The target is a DUF982 domain-containing protein: MENGPDKGFQQPVVISLDQGGEPIAVRNTRQATDLLLTQWPARRGPRHRDAVDACLKVLDGHRSTVDARNAFIEAAEEAGILVGESAH

The starting antibody Fv, with heavy and light chains each numbered sequentially: VH: EVQLVESGGGVVQPGRSLRLSCAASGFNLDLSLMHWVRQAPGKGLEWVAVIKLFSLGKYYADSVKGRFTISRDNSKSTLYLQMNNLRAEDTAVYYCARQSFVLKDGGYELVSGFPYWGQGTLVTVSS VL: QSVLTQPPSVSAAPGQKVTISCSGSSSNFASKLVSWYQQLPGTAPKLLIYDNDDRPSGIPDRFSGSKSGTSATLGITGLQTGDEADYYCGTADDNNQRWVFGGGTKLTVL

Folding the sequences together gives this model.
């Protein structure tokens, strides 16, 4: 049984990993979790930890995707990779 | 307790196929990077393949790309390696291994290494 | 392709210290994180060191790791006969999650 679709973000969060790579539109919690845990820049701080914790709680059914999205944005700002977020 | 148990090894002729299984317990299989690593008799370790979190990516050694497929079924807690068009040089003990995360001062970090291994299953490819 | 080079064998008496080197062939070896594994005869590999110099829980502090820009080193002090094994270094490419291992070093305790 492969992964099925997960609950998506209300609106995507756009990041750019280093070296002028293509922007990435982050659309759901599974994608955000993978980026945070396996592809995130080496400079990591408390917002990275908060984002991982929020994402894991969403995947466990205990938090909303709005919480994970907001935490992910803060982690992306902390890492200096946030390109854009949708208007409120 | 994390446990990994491989099965499905055996003797097969060149050109045939074989599917290996790795029964996993004690952790959420989708939340791990899972690897296959092989060791030919009397030789060193050779990395074979990885499947990323939630199966969002799969990567292979050049020696097996196009012939082997890594997959998992989280509902059965089982990792697989489908091996097609087997060759004599594929003869090896095949291990599954789990790459996990640690919490450090700056947040979560992927362990650069394999803290968990199964005991292996032998594949022999001979005519 | 990255190649990790280890000496084929080392030996020492019980109680002594040994070091095992691991040299990377790629130009960006200095930025890579090295792990070390012990493989006792007939068993699966066991992680000794990750992230160049970190020990997993349960690994005694007589095992240590270090890395300079050109090579990594596993140190074993207070050598015991139970340390007789093959030892491997390993590292990953950042973007592809691909891995390579060194050719292994056989440690003999005499």
């Amino acid at each position: 049984m492969e992964n099925g679709p997960d609950k998506g973000f209300q609106q995507p969060v756009v990041i750019s990993l280093d070296q002028g790579g293509e922007p990435i539109a982050v659309r759901n919690t599974r994608q955000a979790t993978d980026l945070l845990l396996t592809q995130w820049p080496a400079r990591r701080g408390p917002r990275h930890r908060d984002a991982v914790d929020a994402c894991l709680k969403v995947l466990d059914g205990h938090r909303s995707t709005v919480d994970a999205r907001n935490a992910f944005i803060e982690a992306a700002e902390e890492a200096g990779i946030l390109v854009g977020e949708s208007a409120h | 307790e994390v446990q990994l148990v491989e099965s499905g090894g055996g003797v097969v002729q060149p050109g045939r196929s074989l599917r290996l299984s790795c029964a996993a317990s004690g952790f959420n299989l989708d939340l791990s990077l899972m690897h296959w690593v092989r060791q030919a008799p009397g030789k060193g370790l050779e990395w074979v393949a990885v499947i990323k979190l939630f199966s969002l990516g799969k990567y292979y050694a050049d020696s097996v790309k196009g012939r082997f497929t890594i997959s998992r079924d989280n509902s059965k807690s089982t990792l697989y390696l489908q091996m097609n068009n087997l060759r004599a040089e594929d003869t090896a003990v095949y291990y599954c291994a789990r790459q996990s995360f640690v919490l450090k001062d700056g947040g979560y970090e992927l362990v650069s290494g394999f803290p968990y291994w199964g005991q292996g299953t032998l594949v022999t490819v001979s005519s | 392709q990255s190649v990790l080079t280890q000496p084929p064998s080392v030996s020492a008496a019980p109680g002594q210290k040994v070091t095992i080197s691991c040299s990377g062939s790629s130009s960006n070896f200095a930025s890579k994180l090295v792990s070390w594994y012990q493989q006792l005869p007939g068993t699966a590999p066991k992680l000794l060191i990750y992230d160049n110099d970190d020990r997993p829980s349960g690994i005694p502090d007589r095992f240590s790791g270090s890395k300079s820009g050109t090579s990594a080193t596993l140190g074993i002090t207070g050598l015991q006969t139970g340390d007789e094994a093959d030892y491997y270094c390993g590292t990953a490419d950042d973007n592809n999650q691909r891995w390579v291992f060194g050719g292994g070093t056989k440690l003999t305790v005499l």

All structures and effects on binding described here are computed predictions, not measurements.

What does heavy Gly106Tyr do in CDR-H3? Predicted binding stays about the same, so the starting sequence remains the working design. The glycine makes a backbone hydrogen bond with target Gly45. Tyrosine instead rests against target Gly45 and Pro46, while heavy Glu109 gains contact with target Arg44. The gains and the loss may roughly cancel.

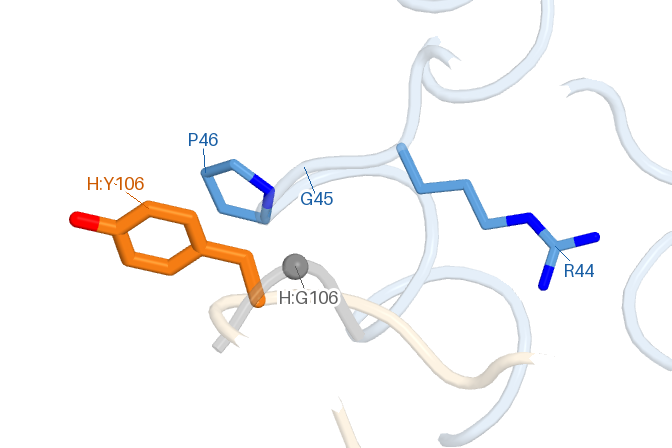
Heavy Gly106Tyr beside target Arg44, Gly45 and Pro46, with the old residue gray, the new one orange and the target's residues blue. The close-ups each come from a single predicted structure, whose polar contacts are dashed; only those that persist from model to model count as bonds in the text.

How does the neighboring substitution, heavy Gly107Tyr, fare? Predicted binding is stronger, and this variant becomes the working design. Glycine only grazes target His48 and Arg49, whereas tyrosine lies against Gly45 in a target loop. Heavy Gly106 also trades its backbone hydrogen bond with target Gly45 for one with target Arg49. The ring probably helps by supplying surface that glycine lacks.

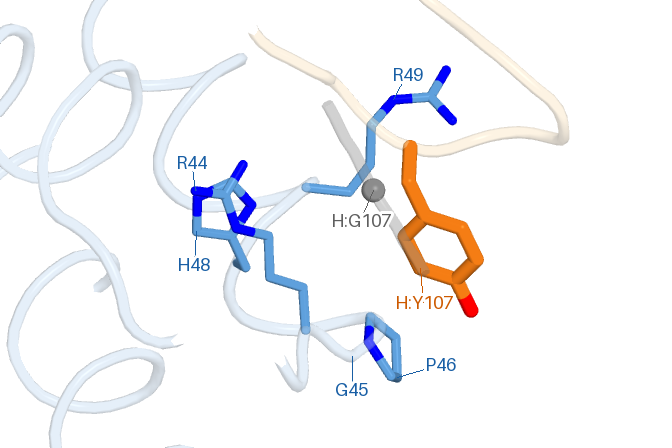
Heavy Gly107Tyr with target Gly45, His48 and Arg49.

What happens when heavy Phe101Arg puts a charge into CDR-H3? Predicted binding is much weaker, so phenylalanine stays. Its ring makes a hydrophobic contact with target Leu37, a poor partner for a charged group. That mismatch is a plausible cause, although the variant cannot be placed reliably on the target.

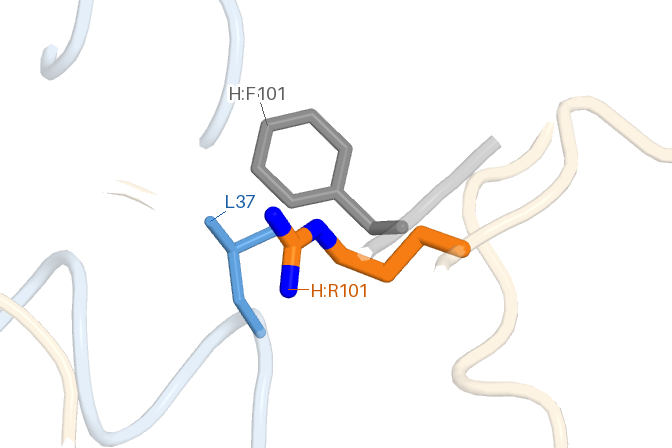
Heavy Phe101Arg next to target Leu37.

What follows from removing a CDR-H3 hydroxyl with heavy Tyr108Phe? The variant is predicted to bind more weakly and is set aside. Tyrosine nestles against target Leu37, Arg49 and Val52, with a hydrogen bond to target Asp53 and a backbone hydrogen bond to target Arg44. Phenylalanine has no hydroxyl to offer Asp53, which may account for the loss, but its placement is uncertain.

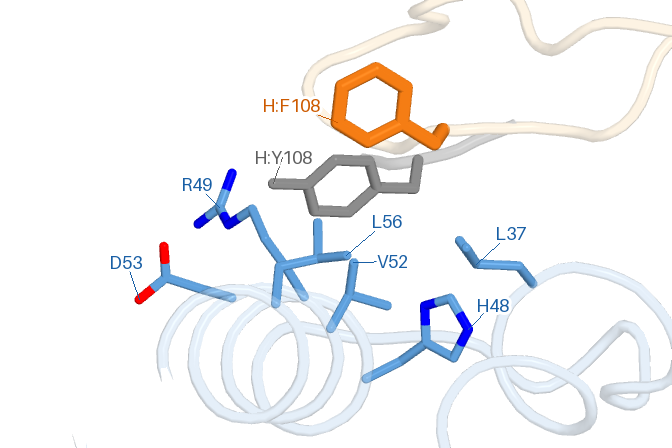
Heavy Tyr108Phe among target Leu37, Arg49, Val52 and Asp53.

And if heavy Tyr108Gly removes the whole side chain? Predicted binding becomes far weaker, and tyrosine is retained. No dependable model of this complex emerges, but glycine can neither cover target Leu37, Arg49 and Val52 nor extend a hydroxyl to target Asp53. The larger penalty than with phenylalanine suggests that the ring matters in its own right.

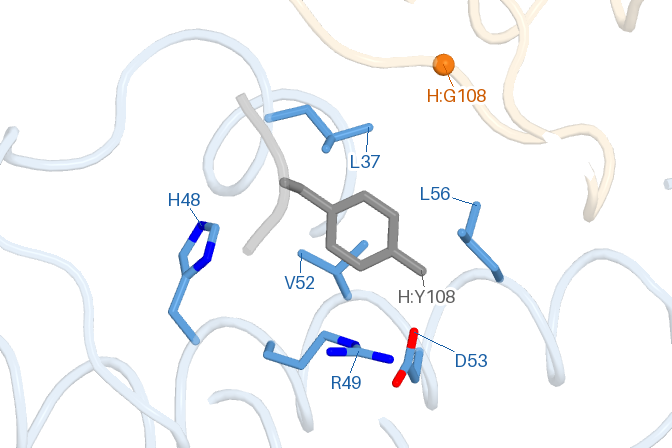
Heavy Tyr108Gly in superposed designs, with target Leu37, Arg49, Val52 and Asp53.

How does CDR-H2 respond to heavy Phe54Trp? Predicted binding weakens, leaving the working design unchanged. Phenylalanine fits against Arg30, Thr33 and Leu59 on the target's helices. Tryptophan is also aromatic but may be too bulky for that spot, a tentative reading because the variant has no trustworthy bound position.

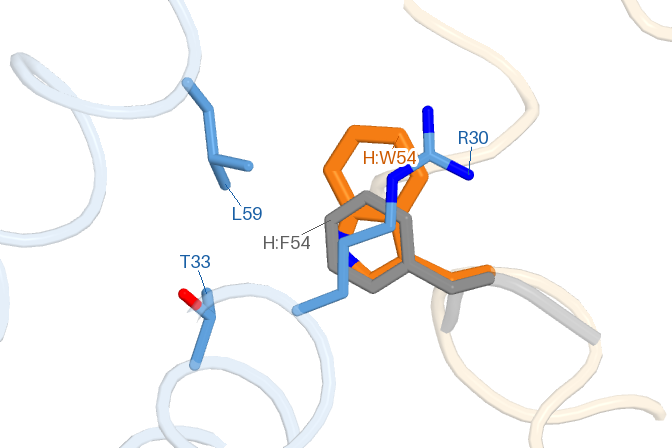
Heavy Phe54Trp near target Arg30, Thr33 and Leu59.

What does heavy Gly106Tyr do with heavy Tyr107 beside it? Predicted binding is much stronger, and the substitution joins the working design. Position 106 gives up its backbone hydrogen bond to target Arg49 and settles against target Gly45 and Pro46. Target His48 gains both a contact with heavy Tyr107 and a backbone hydrogen bond with heavy Tyr108. Since the same substitution is neutral in the starting sequence, the adjacent tyrosines appear to cooperate in seating the loop.

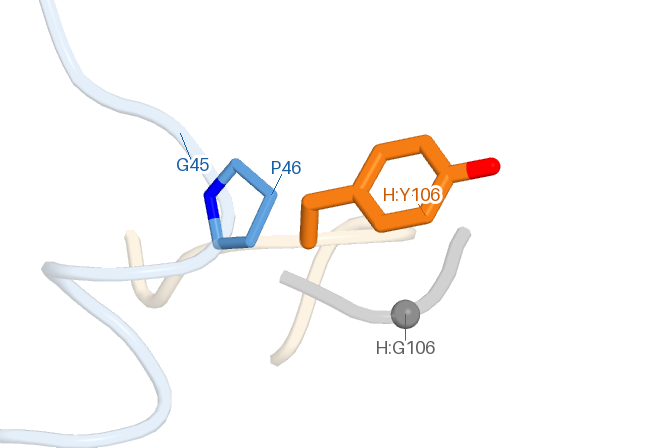
Heavy Gly106Tyr in superposed designs, with target Gly45 and Pro46.

What comes of adding an acid to CDR-H3 with heavy Val102Glu? There is little change in predicted binding, and valine is kept. Neither side chain touches the target consistently, so the new charge presumably has little to attract or disturb.

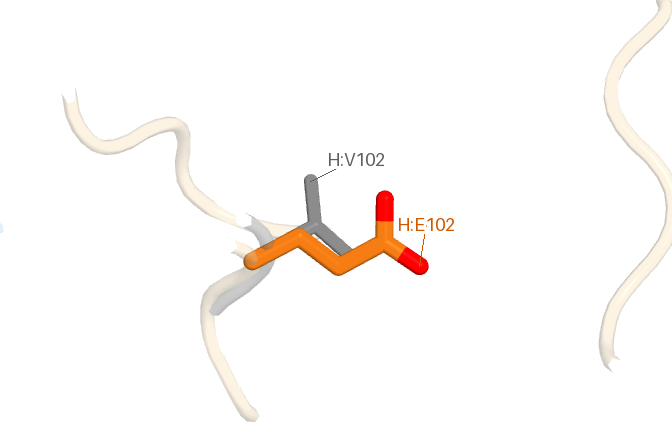
Heavy Val102Glu, with no target residue close enough to show.

How does a flexible side chain, from heavy Phe54Met, perform in CDR-H2? It gives weaker predicted binding and is not adopted. Methionine reaches the same target residues as phenylalanine, Arg30, Thr33 and Leu59, and adds a backbone hydrogen bond to Arg30. These contacts do not explain the loss, though a flat, rigid ring may fit more snugly.

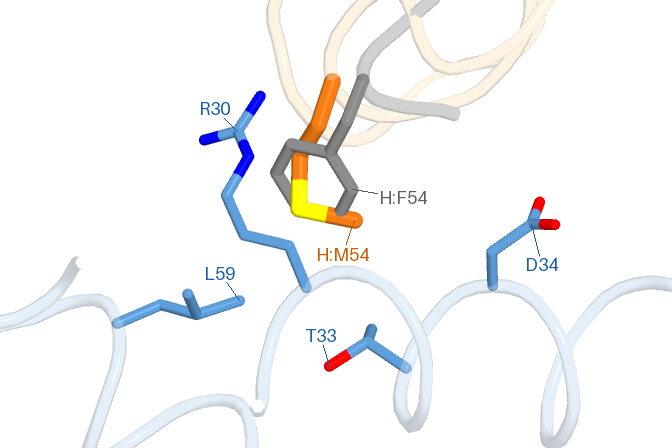
Heavy Phe54Met with target Arg30, Thr33, Asp34 and Leu59.

What is the effect of heavy Tyr107Pro in CDR-H3? Predicted binding is far weaker, so tyrosine remains. In the working design it lies along target Arg44, Gly45 and His48. Proline has less reach and restricts the backbone, possibly displacing the neighboring tyrosines too, but the modelled complex is too uncertain to show this.

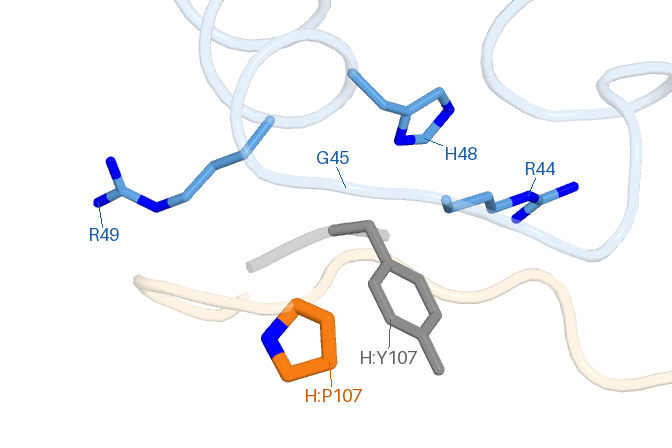
Heavy Tyr107Pro beside target Arg44, Gly45 and His48.

Where does heavy Tyr108Met lead? Much weaker predicted binding rules this variant out. Methionine keeps the contact with target Val52 and the backbone hydrogen bond to target Arg44. It loses tyrosine's packing against target Leu37 and Arg49 and its hydrogen bonds to target His48 and Asp53, while heavy Tyr107 leaves target Gly45. Hydrophobic character alone seems insufficient here.

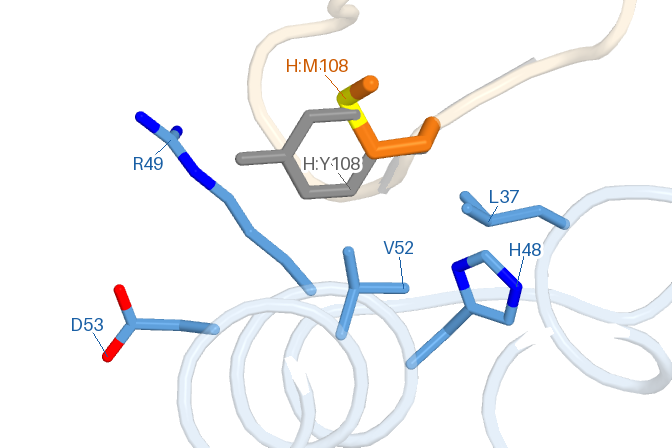
Heavy Tyr108Met among target Leu37, His48, Arg49, Val52 and Asp53.

What about light Gln97Lys in CDR-L3? Predicted binding is essentially unchanged, and the substitution is not carried forward. Neither residue has a lasting contact with the target. Heavy Tyr107 loses touch with target Gly45 here too, which suggests that this particular contact is dispensable.

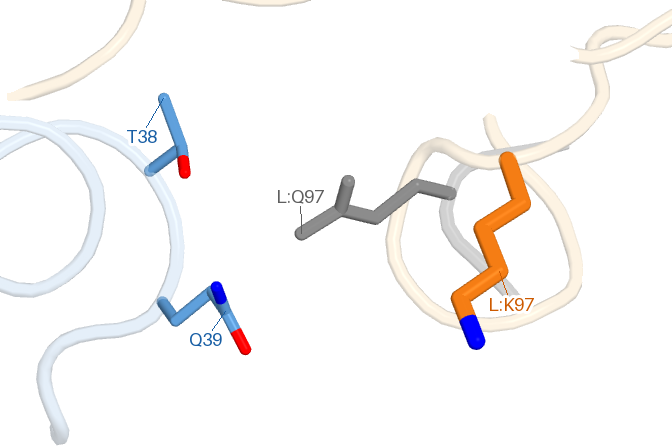
Light Gln97Lys with target Thr38 and Gln39.

How does a small polar residue, from heavy Leu53Ser, affect CDR-H2? The prediction is weaker binding, so leucine stays. It spans target Thr33, Asp34 and Leu37, whereas serine merely brushes target Asp34 and Thr38. The shorter side chain probably leaves a gap against this helix.

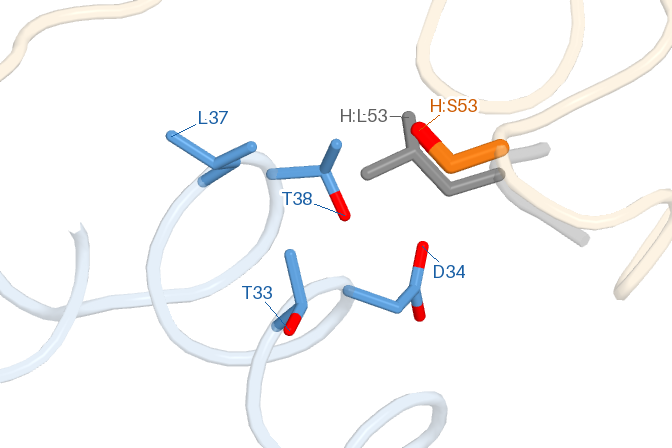
Heavy Leu53Ser near target Thr33, Asp34, Leu37 and Thr38.

What if heavy Phe54His places a polar ring in CDR-H2? Predicted binding is much weaker, and the working design keeps phenylalanine. Histidine touches and hydrogen-bonds to target Arg30 but loses target Thr33 and Leu59. Elsewhere, heavy Asp30 gains a salt bridge with target Arg30, and heavy Tyr107 parts from target Gly45. The new polar interactions apparently cannot replace the lost nonpolar packing.

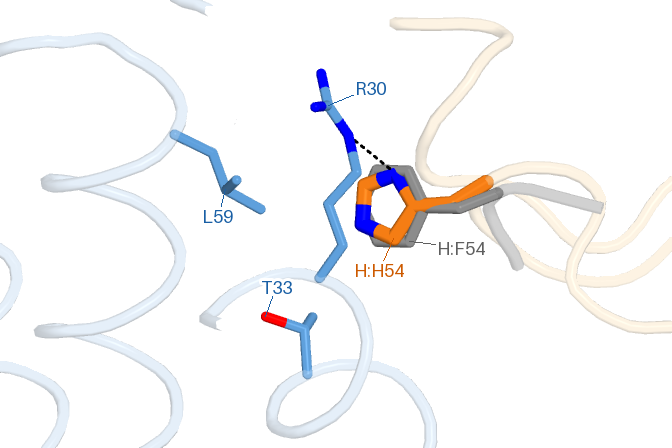
Heavy Phe54His beside target Arg30, Thr33 and Leu59.

What results from heavy Leu56Phe in the same loop? Predicted binding is stronger, and the substitution is kept. Leucine touches only target Asp34, while phenylalanine also reaches target Arg30 and Gln31. Although these residues are polar, their side chains contain carbon segments on which a ring can rest, and covering more of them likely explains the gain. Heavy Tyr107 again loses its contact with target Gly45.

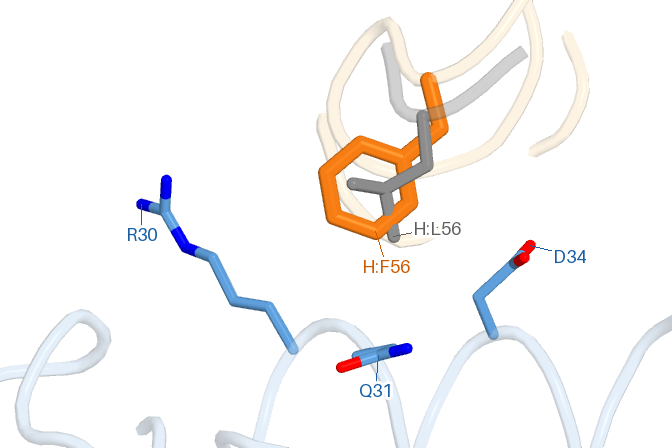
Heavy Leu56Phe with target Arg30, Gln31 and Asp34.

The best design overall carries heavy Leu56Phe + Gly106Tyr + Gly107Tyr. Its predicted binding is much stronger than that of the starting design, with moderate confidence in the modelled interface.

Its sequence is: VH: EVQLVESGGGVVQPGRSLRLSCAASGFNLDLSLMHWVRQAPGKGLEWVAVIKLFSFGKYYADSVKGRFTISRDNSKSTLYLQMNNLRAEDTAVYYCARQSFVLKDYYYELVSGFPYWGQGTLVTVSS VL: QSVLTQPPSVSAAPGQKVTISCSGSSSNFASKLVSWYQQLPGTAPKLLIYDNDDRPSGIPDRFSGSKSGTSATLGITGLQTGDEADYYCGTADDNNQRWVFGGGTKLTVL

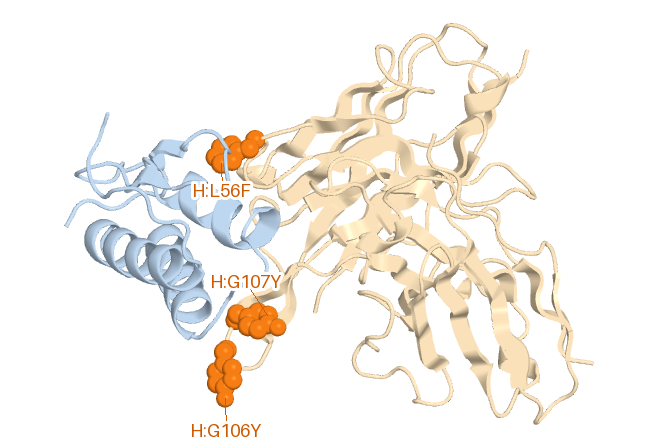
The whole complex, with the target pale blue, the binder pale orange and the side chains from heavy Leu56Phe + Gly106Tyr + Gly107Tyr as orange spheres.

For this target, the predictions favor an aromatic-rich interface carried mainly by two heavy-chain loops. In CDR-H3, heavy Tyr108 appears to need both its ring, against target Leu37, Arg49 and Val52, and its hydroxyl, for target Asp53. Tyrosines at heavy 106 and 107 work best together, covering the target loop from Arg44 to Pro46 and nearby His48, while heavy Phe101 gives target Leu37 a hydrophobic partner.

In CDR-H2, they favor leucine at heavy 53 and phenylalanine at heavy 54 and 56, packed against the target's helices. Position 54 is selective, with larger, more flexible and more polar replacements all faring worse.

The predictions argue against arginine at heavy 101, proline at heavy 107, serine at heavy 53, and giving up established packing for an extra polar bond. Adding charge at positions without steady contact, such as heavy 102 or light 97, brings no predicted benefit.